Designing a minibinder against a transposase IS110-like N-terminal domain-containing protein

The target was a transposase IS110-like N-terminal domain-containing protein from Pseudomonadota.

Target sequence: MQNVTLIGIDLGKHSFHVHCQDKHGNALLRKKFSRTQLIHFLGSCQAATVVMEACSGAQFMARQIADLGHEPKLIYPQFVRPFVKSNKNDFVDAEAICEAASRPSMRFVKPRRQWPPCIGSGTR

Starting binder sequence: DEEEEEEVRFLIIILKLAEEFKYHPMSFFRRMARRLIRLLKRMDKNSPLYKEGRRALKRFYKKYGMGEEEEEELQ

The two are predicted to dock like this:
């Protein structure tokens, strides 16, 4: 019925906080993952838009997300800050990333040429 | 180097979880296995990560009955 269409990820050093939404903006899931659990989760999902702050390691993570069949998007950190609630926790940051990504005027970080192509375009 | 090692770890995870990734065709996993082979050829054969990669490839090809010739390309 409801399917995840937007996934916000707050990147930590050893943990990843995920906030998932459907096409109507309803929150469907909030969960903390290890790297292995995150890859497992993303590989088990239908294609979605996956958003993260453009921070250290985000471009590399975006390439892995694209390999898994999703559309990665990066947001400059200064554009996420207005959506962060005063009650600080890592799920609040993941939710704020989704909120920022949902704004019609949001300008995403331009992809680098090293950005891997979508599934089906690589060499065998 | 560090990015290559992280890519190897990523590919190992993909191959280990292949049967749980229901939205991806077998051709996707074959491509990931070949990428892993290419990266392993550039690695120190004594490293634990190289050995883990070799085990993941061996297990994947044994389970799905394909690509055994590609596995042998490592040596």
């Amino acid at each position: 019925m409801q399917n995840v269409t937007l996934i916000g990820i707050d990147l930590g050093k050893h943990s990843f906080h995920v906030h998932c939404q459907d096409k109507h903006g309803n929150a469907l899931l909030r969960k903390k993952f290890s790297r292995t659990q995150l890859i497992h989760f993303l590989g088990s999902c239908q294609a979605a838009t996956v958003v993260m702050e453009a921070c250290s390691g985000a471009q590399f993570m975006a390439r892995q997300i694209a390999d898994l069949g999703h559309e990665p998007k990066l947001i400059y950190p200064q554009f996420v800050r207005p959506f962060v609630k005063s009650n600080k926790n890592d799920f609040v940051d993941a939710e704020a990333i989704c909120e920022a990504a949902s704004r019609p005027s949001m300008r995403f970080v331009k992809p680098r040429r090293q950005w891997p192509p979508c599934i089906g375009s690589g060499t065998r | 180097d560090e990015e290559e090692e992280e890519e190897v770890r990523f590919l190992i995870i993909i191959l280990k979880l292949a049967e749980e990734f229901k939205y991806h065709p077998m051709s996707f996993f074959r491509r990931m296995a070949r990428r892993l082979i290419r990266l392993l050829k550039r690695m120190d054969k004594n490293s634990p990560l190289y050995k883990e990669g070799r085990r993941a490839l061996k297990r994947f090809y044994k389970k799905y009955g394909m690509g055994e010739e590609e596995e042998e390309e490592l040596q």

All structures and binding effects here were predicted by a model, and experiments might show otherwise.

Variant 1. In the binder's first helix, glutamate 3 was changed to proline and glutamate 20 to aspartate. Glu3 had touched target Phe60 and formed a salt bridge with target Arg63, while Glu20 had hydrogen-bonded to target His40. The pair was predicted to be harmless but no real gain, so the starting design remained the reference, the best design so far and the basis for the next variant. Pro3 lost the salt bridge, while Asp20 kept its partner and added a backbone hydrogen bond to target Ser44. These effects may have been small or may have cancelled.

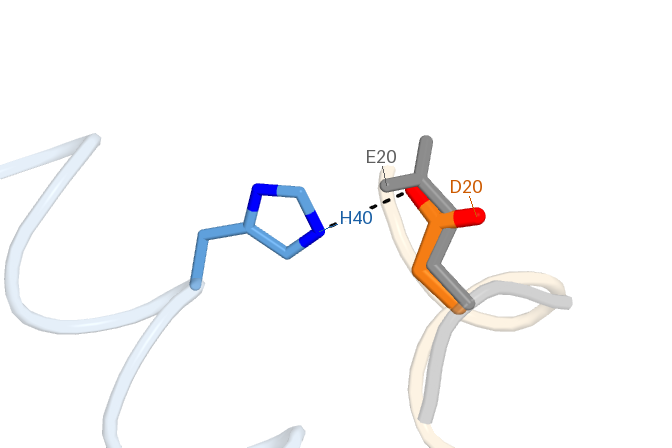
Glutamate 20 to aspartate beside target His40, with the old side chain gray, the new one orange and target residues blue. These views use one predicted model apiece and draw its polar contacts as dashes; some don't hold up in repeat predictions, and the text doesn't count them.

Variant 2. Binder glutamate 6 was mutated to leucine and leucine 17 to histidine. The old residues, both in the first helix, had rested against target Phe60 and His40, respectively. Predicted affinity was far higher, and this became the reference. Leu6 lay against both Arg35 and Phe60 of the target, and His17 added a hydrogen bond to target His40. Better nonpolar packing, the new polar contact or both could have been responsible.

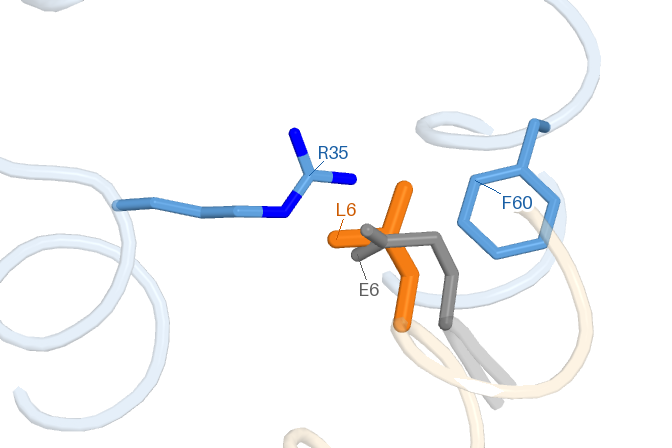
Glutamate 6 to leucine, with target Arg35 and Phe60.

Variant 3. In the binder's loop, phenylalanine 21 went to valine and tyrosine 23 to glutamine. Phe21 had covered target His40 and Gly43, and Tyr23 had lain along target Ser44, Cys45 and Gln46. The variant ranked far lower. It could not be placed reliably on the target, perhaps because removing two rings left the loop too little packing surface.

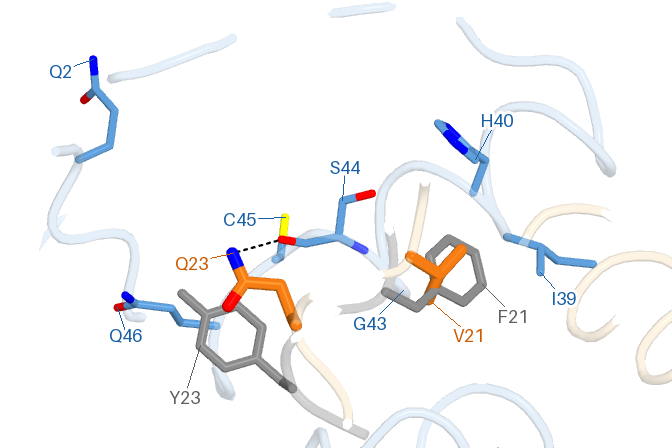
Phenylalanine 21 to valine and tyrosine 23 to glutamine, near target His40, Gly43, Ser44, Cys45 and Gln46.

Variant 4. Binder phenylalanine 10 was changed to arginine and phenylalanine 28 to asparagine. Phe10 had nestled among target Ile39, Gln64, Asp67 and Leu68, whereas Phe28, in the second helix, only grazed the last two. The calculation strongly disfavored the pair and gave no dependable binding arrangement. Forcing a charge between nonpolar side chains at position 10 was a likely cause, though neither mutation was tested alone.

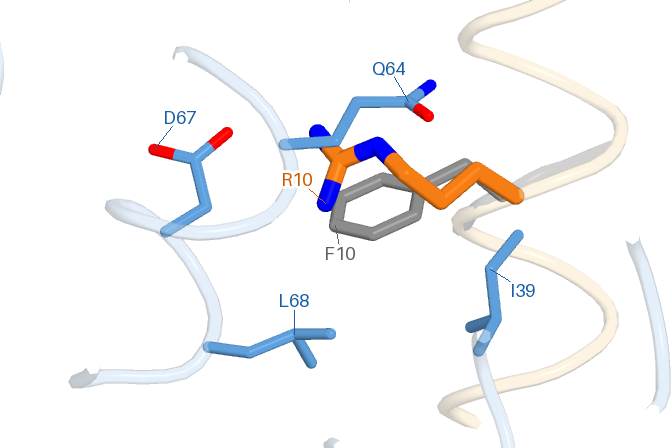
Phenylalanine 10 to arginine, overlaid on the reference's pose, with target Ile39, Gln64, Asp67 and Leu68.

Variant 5. The binder mutations were leucine 6 to arginine and histidine 17 to leucine. Leu6 had contacted target Arg35 and Phe60, and His17 had hydrogen-bonded to target His40. Together they were predicted to be very harmful. Arg6 kept only the Phe60 contact, possibly because target Arg35 repelled it, and Leu17 touched target His40 without the hydrogen bond.

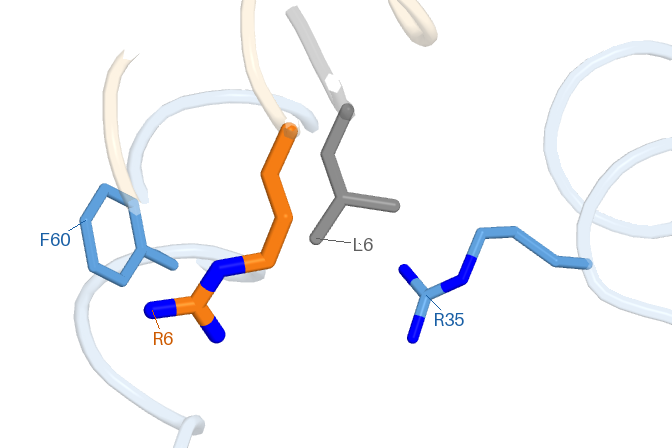
Leucine 6 to arginine, with target Arg35 and Phe60.

Variant 6. Binder glutamate 3, which touched target Phe60, was changed to aspartate, and tyrosine 23, which lined target residues 44 to 46, to phenylalanine. The variant ranked lower. Both new residues kept the same partners, so the contacts did not explain the drop.

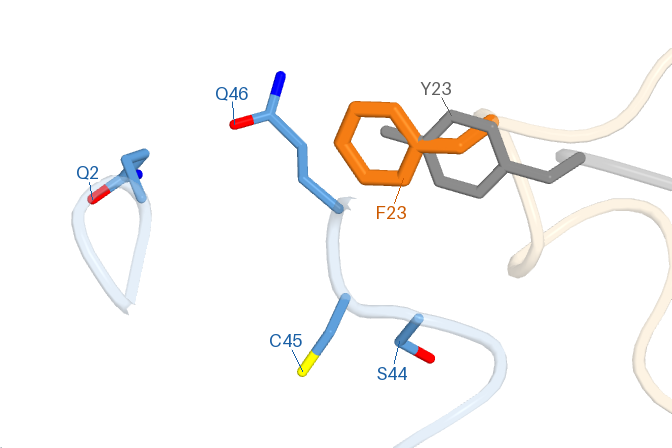
Tyrosine 23 to phenylalanine, with target Gln2, Ser44, Cys45 and Gln46.

Variant 7. Binder leucine 6 went to phenylalanine, again with tyrosine 23 to phenylalanine. Leu6 had sat against target Arg35 and Phe60, and Tyr23 against target residues 44 to 46. Predicted affinity was much lower. Phe23 kept those loop contacts, but Phe6 merely brushed target Arg35 and Gln64, and binder His17 lost its hydrogen bond. The larger drop than in variant 6 suggested that a bulky ring fitted position 6 poorly.

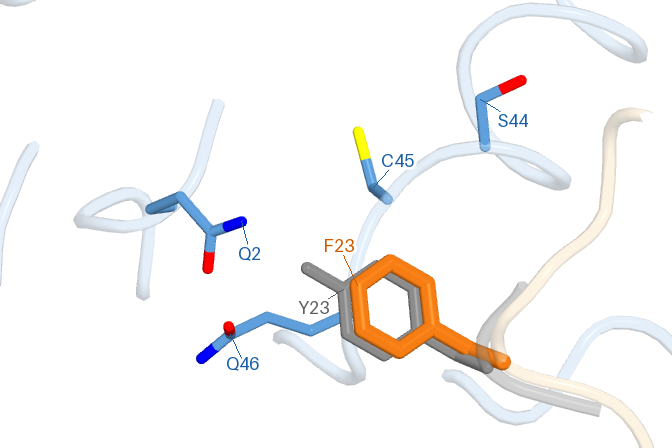
Tyrosine 23 to phenylalanine in this variant, beside target Ser44, Cys45 and Gln46.

Variant 8. Binder leucine 6 was mutated to glutamate and isoleucine 13 to threonine. Leu6 had met target Arg35 and Phe60, and Ile13 target Thr36 and Ile39. The ranking was essentially unchanged, and the reference stayed. Both positions kept their partners, Glu6 added a salt bridge to target Arg35, and binder Glu7 gained a hydrogen bond to target Gln64, while binder His17 lost its own. Leucine thus appeared replaceable in this setting, perhaps because the new polar contacts compensated.

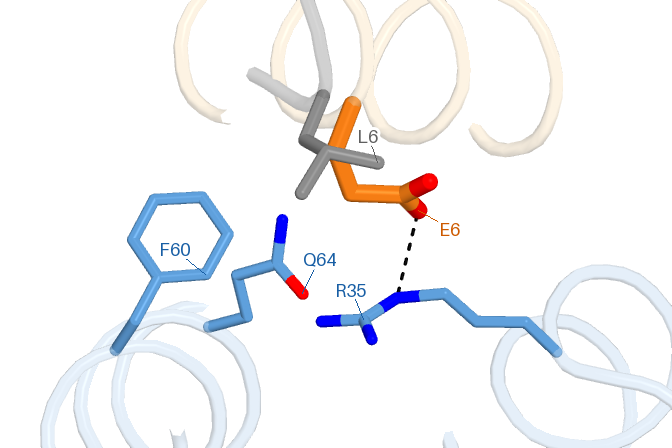
Leucine 6 to glutamate, with target Arg35, Phe60 and Gln64.

Variant 9. Binder glutamate 3 was changed to aspartate and isoleucine 14 to leucine. They had leaned on target Phe60 and Leu68, respectively. The variant was heavily disfavored by the calculation. Asp3 kept its contact, but Leu14 scarcely reached target Ile39 and Leu68. Binder Leu6 parted from target Arg35 and binder His17 lost its hydrogen bond, although binder Phe28 settled against target Asp67. Isoleucine's branching may have mattered for fit, but Asp3 could have shared the blame.

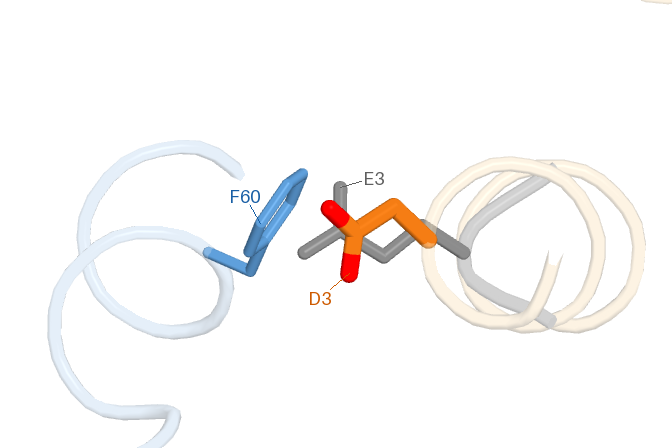
Glutamate 3 to aspartate beside target Phe60.

Variant 10. Binder glutamate 3 went to arginine and glutamate 7 to aspartate. Glu3 had touched target Phe60, and Glu7 had sat near the similarly negative target Asp67. Predicted affinity was about the same, and neither mutation was kept. Both new residues contacted target Phe60, and the close approach of like charges disappeared, with no evident net benefit.

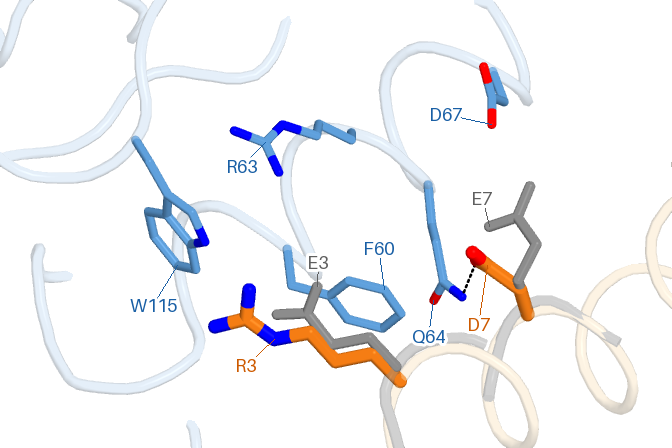
Glutamate 3 to arginine and glutamate 7 to aspartate, near target Phe60, Arg63, Gln64 and Asp67.

Variant 11. Binder arginine 9 was mutated to glutamate and glutamate 20 to aspartate. Arg9 had made no lasting target contact, and Glu20 had hydrogen-bonded to target His40. The pair was predicted to be helpful and entered the reference. Glu9 also stayed clear of the target, while Asp20 both bonded to and pressed against His40, which lost its hydrogen bond to binder His17. The shorter acid may have fitted more snugly, but it had brought no gain alongside Pro3 in variant 1, so the charge reversal might also have contributed.

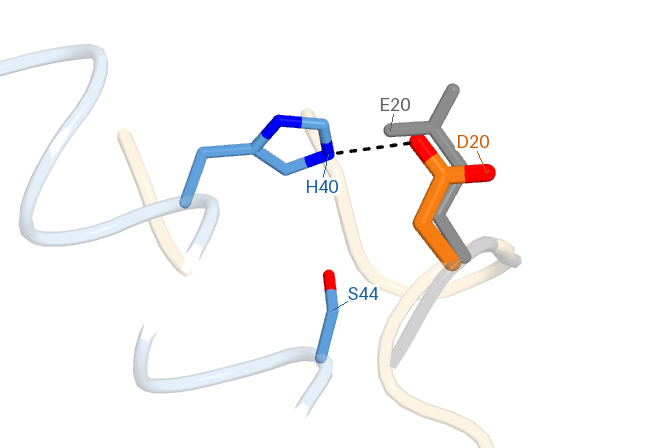
Glutamate 20 to aspartate, with target His40 and Ser44.

Variant 12. Binder leucine 6 was changed to asparagine and phenylalanine 21 to aspartate. Leu6 had contacted target Arg35 and Phe60, and Phe21 target His40 and Gly43. The variant ranked far lower. The binder shifted, and although Asn6 hydrogen-bonded to target Arg35 and Gln64, Asp21 hardly reached Gly43 and binder Asp20 let go of His40. The added hydrogen bonds apparently could not replace the lost packing.

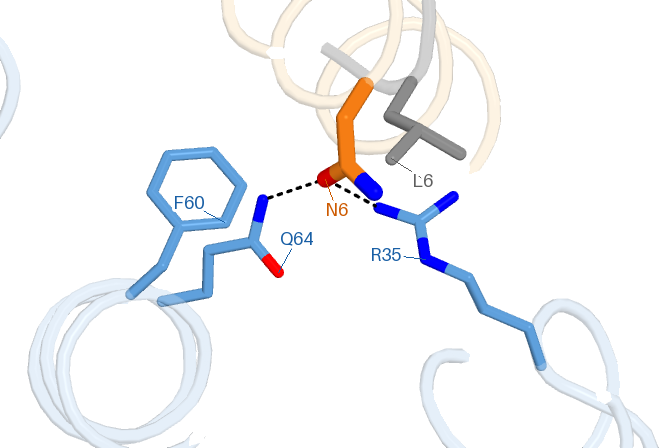
Leucine 6 to asparagine, with target Arg35, Phe60 and Gln64.

Variant 13. Binder phenylalanine 10 went to isoleucine and phenylalanine 21 to arginine. The first ring had sat among target Ile39, Gln64, Asp67 and Leu68, and the second over target His40 and Gly43. Predicted affinity was far lower, and no trustworthy bound position emerged. A smaller side chain at one site and a charged one at the other may have loosened two anchors at once.

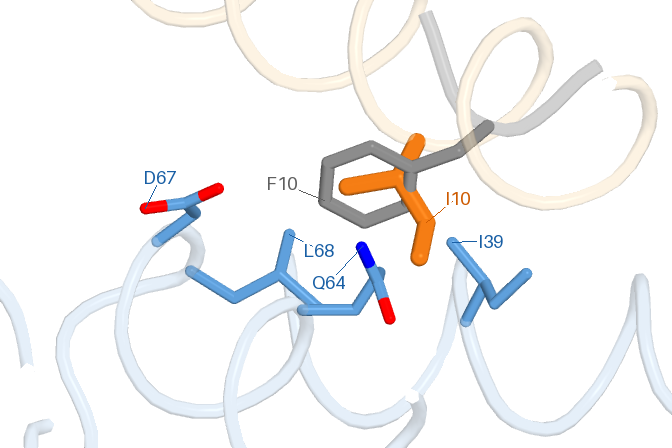
Phenylalanine 10 to isoleucine, with target Ile39, Gln64, Asp67 and Leu68.

Variant 14. Binder glutamate 3, against target Phe60, was mutated to glutamine, and glutamate 7, near target Asp67, to alanine. The calculation disfavored the result. Gln3 preserved its contact, while Ala7 only skimmed target Phe60 and Gln64. As in variant 10, separating the like charges was not enough, perhaps because alanine offered so little surface in return.

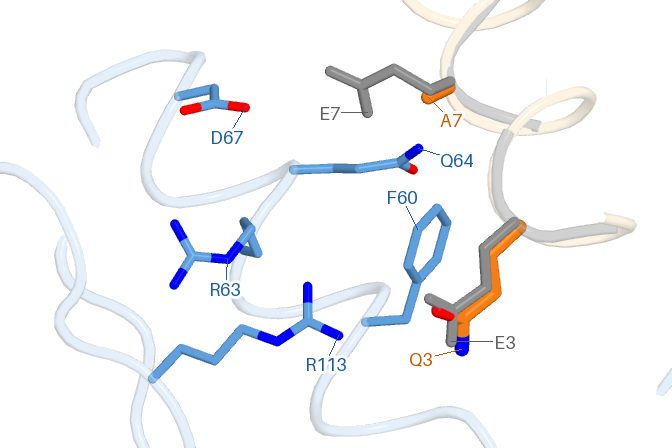
Glutamate 3 to glutamine and glutamate 7 to alanine, near target Phe60, Arg63, Gln64 and Asp67.

Variant 15. Binder glutamate 3 was changed to leucine and tyrosine 23 to lysine. Their partners had been target Phe60 and target residues 44 to 46, respectively. The mutations were predicted to be harmful. Leu3 stayed on Phe60, but Lys23 traded the ring's packing for hydrogen bonds to the backbone of target Leu42, Cys45 and Leu68. The binder moved, gaining contacts through its Glu4 and Glu7, while Asp20 no longer pressed on target His40. A flat ring probably suited this target loop better than a flexible, charged chain.

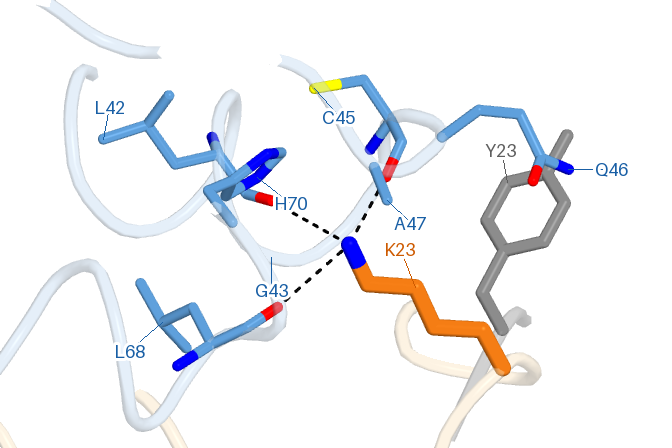
Tyrosine 23 to lysine, with target residues including Leu42, Cys45, Gln46 and Leu68.

Variant 16. Binder phenylalanine 10 went to leucine and proline 25 to arginine. Phe10 had touched target Ile39, Gln64, Asp67 and Leu68, while Pro25, in the loop, had no consistent partner. The variant ranked much lower. Leu10 exchanged target Asp67 and Leu68 for target Arg35 and Phe60, and Arg25 remained unengaged. Leucine seemed unable to fill the ring's place, although losing proline could also have made the loop floppier.

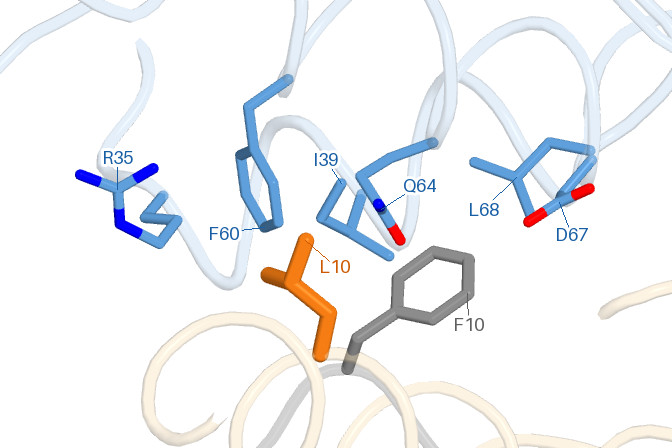
Phenylalanine 10 to leucine, with target Arg35, Ile39, Phe60, Gln64, Asp67 and Leu68.

Variant 17. Binder glutamate 9 was mutated to isoleucine and aspartate 20 to alanine. Glu9 had lacked a stable partner, whereas Asp20 had bonded to and rested on target His40. Predicted affinity was lower. Ile9 found no partner either, and Ala20 made only glancing contact with target His40 and Ser44. The lost hydrogen bond was a plausible cause, though removing two negative charges might also have mattered.

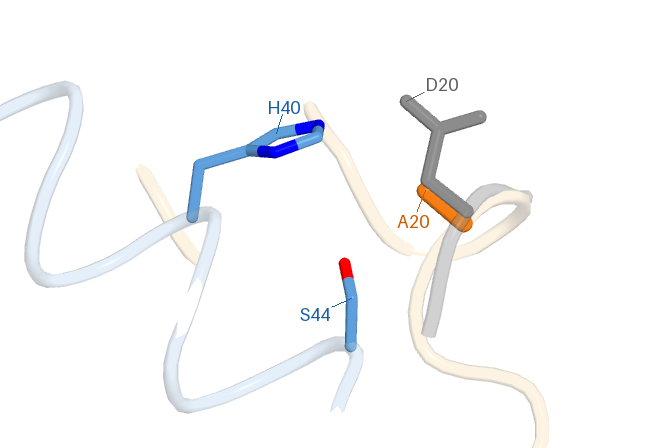
Aspartate 20 to alanine, with target His40 and Ser44.

Variant 18. Binder glutamate 7 was changed to tryptophan, isoleucine 13 to threonine and phenylalanine 21 to methionine. Glu7 had been near target Asp67, Ile13 on target Thr36 and Ile39, and Phe21 on target His40 and Gly43. The variant ranked higher and became the reference. Trp7 spread across target Phe60, Arg63, Gln64 and Asp67, Thr13 met target Ile39 and His40, and Met21 kept the old ring's partners. Binder Asp20 also gained a backbone hydrogen bond to target Ser44. Replacing a repelling charge with a broad aromatic surface was an attractive explanation, but no variant isolated it.

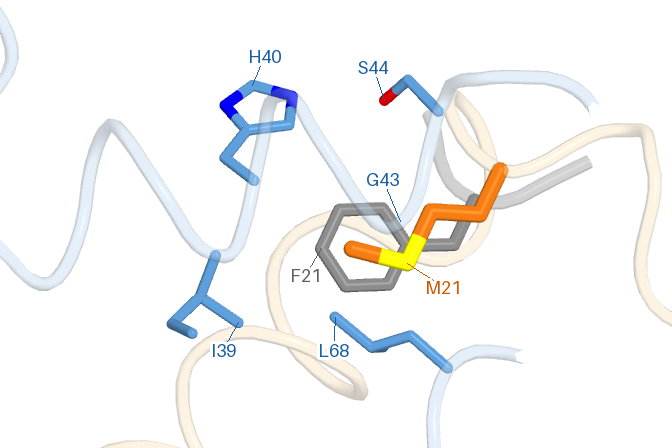
Phenylalanine 21 to methionine, with target Ile39, His40, Gly43, Ser44 and Leu68.

Variant 19. Binder leucine 6 went to glutamine and threonine 13 to serine. Leu6 had touched target Arg35 and Phe60 and made a backbone hydrogen bond to target Gln64, while Thr13 had touched target Ile39 and His40. The pair was disfavored by the calculation. Gln6 retained only Phe60, Ser13 only Ile39, and binder Met21 came away from target His40. Thinner packing at both sites probably accounted for the decline.

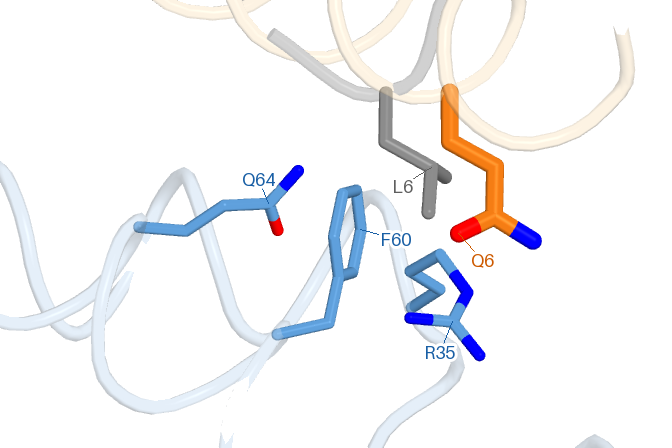
Leucine 6 to glutamine, with target Arg35, Phe60 and Gln64.

The best design was variant 18, which ranked far higher than the start and had a confidently predicted interface. It carried Leu6 and His17 from variant 2, Glu9 and Asp20 from variant 11, and its own Trp7, Thr13 and Met21.

Final binder sequence: DEEEELWVEFLITILKHAEDMKYHPMSFFRRMARRLIRLLKRMDKNSPLYKEGRRALKRFYKKYGMGEEEEEELQ

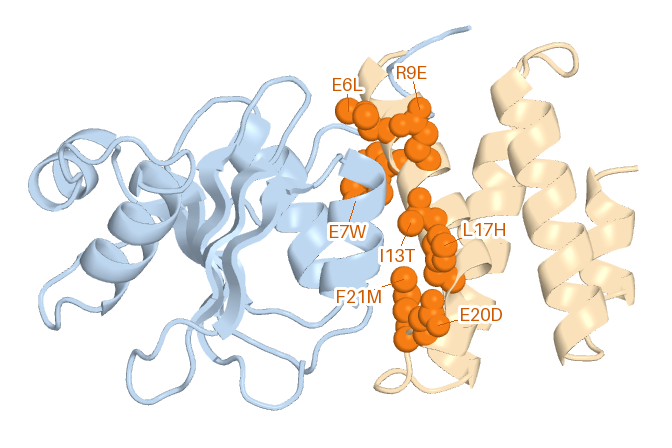
The final complex, with the target pale blue, the binder pale orange and side chains that differ from the start as orange spheres.

Against this target, the predictions favored a first helix with a well-fitted, largely nonpolar face. That meant leucine at binder position 6 against target Arg35 and Phe60, tryptophan at 7 along the target helix from Phe60 to Asp67, phenylalanine at 10 between target Ile39 and Leu68, and isoleucine at 14 on Leu68. Position 13 accepted isoleucine or threonine, and glutamate was tolerated at 6 alongside Thr13.

Around target His40, the calculation preferred histidine at binder position 17, a hydrogen-bonding acid at 20 and a large nonpolar residue, methionine or phenylalanine, at 21. Tyrosine at 23 was favored against the adjoining target loop. Binder His24, Arg35 and Leu39 also contacted target Leu68, Asp67 and Ile119, respectively, but were never varied.

The predictions argued against replacing binder Phe10, Ile14 or Tyr23, against small or charged residues at 21, against alanine at 20, and against arginine, phenylalanine or an amide side chain at 6. Because mutations always came in groups, these preferences were inferences. Across them, designs that preserved close packing tended to rank higher than those that traded it for extra hydrogen bonds.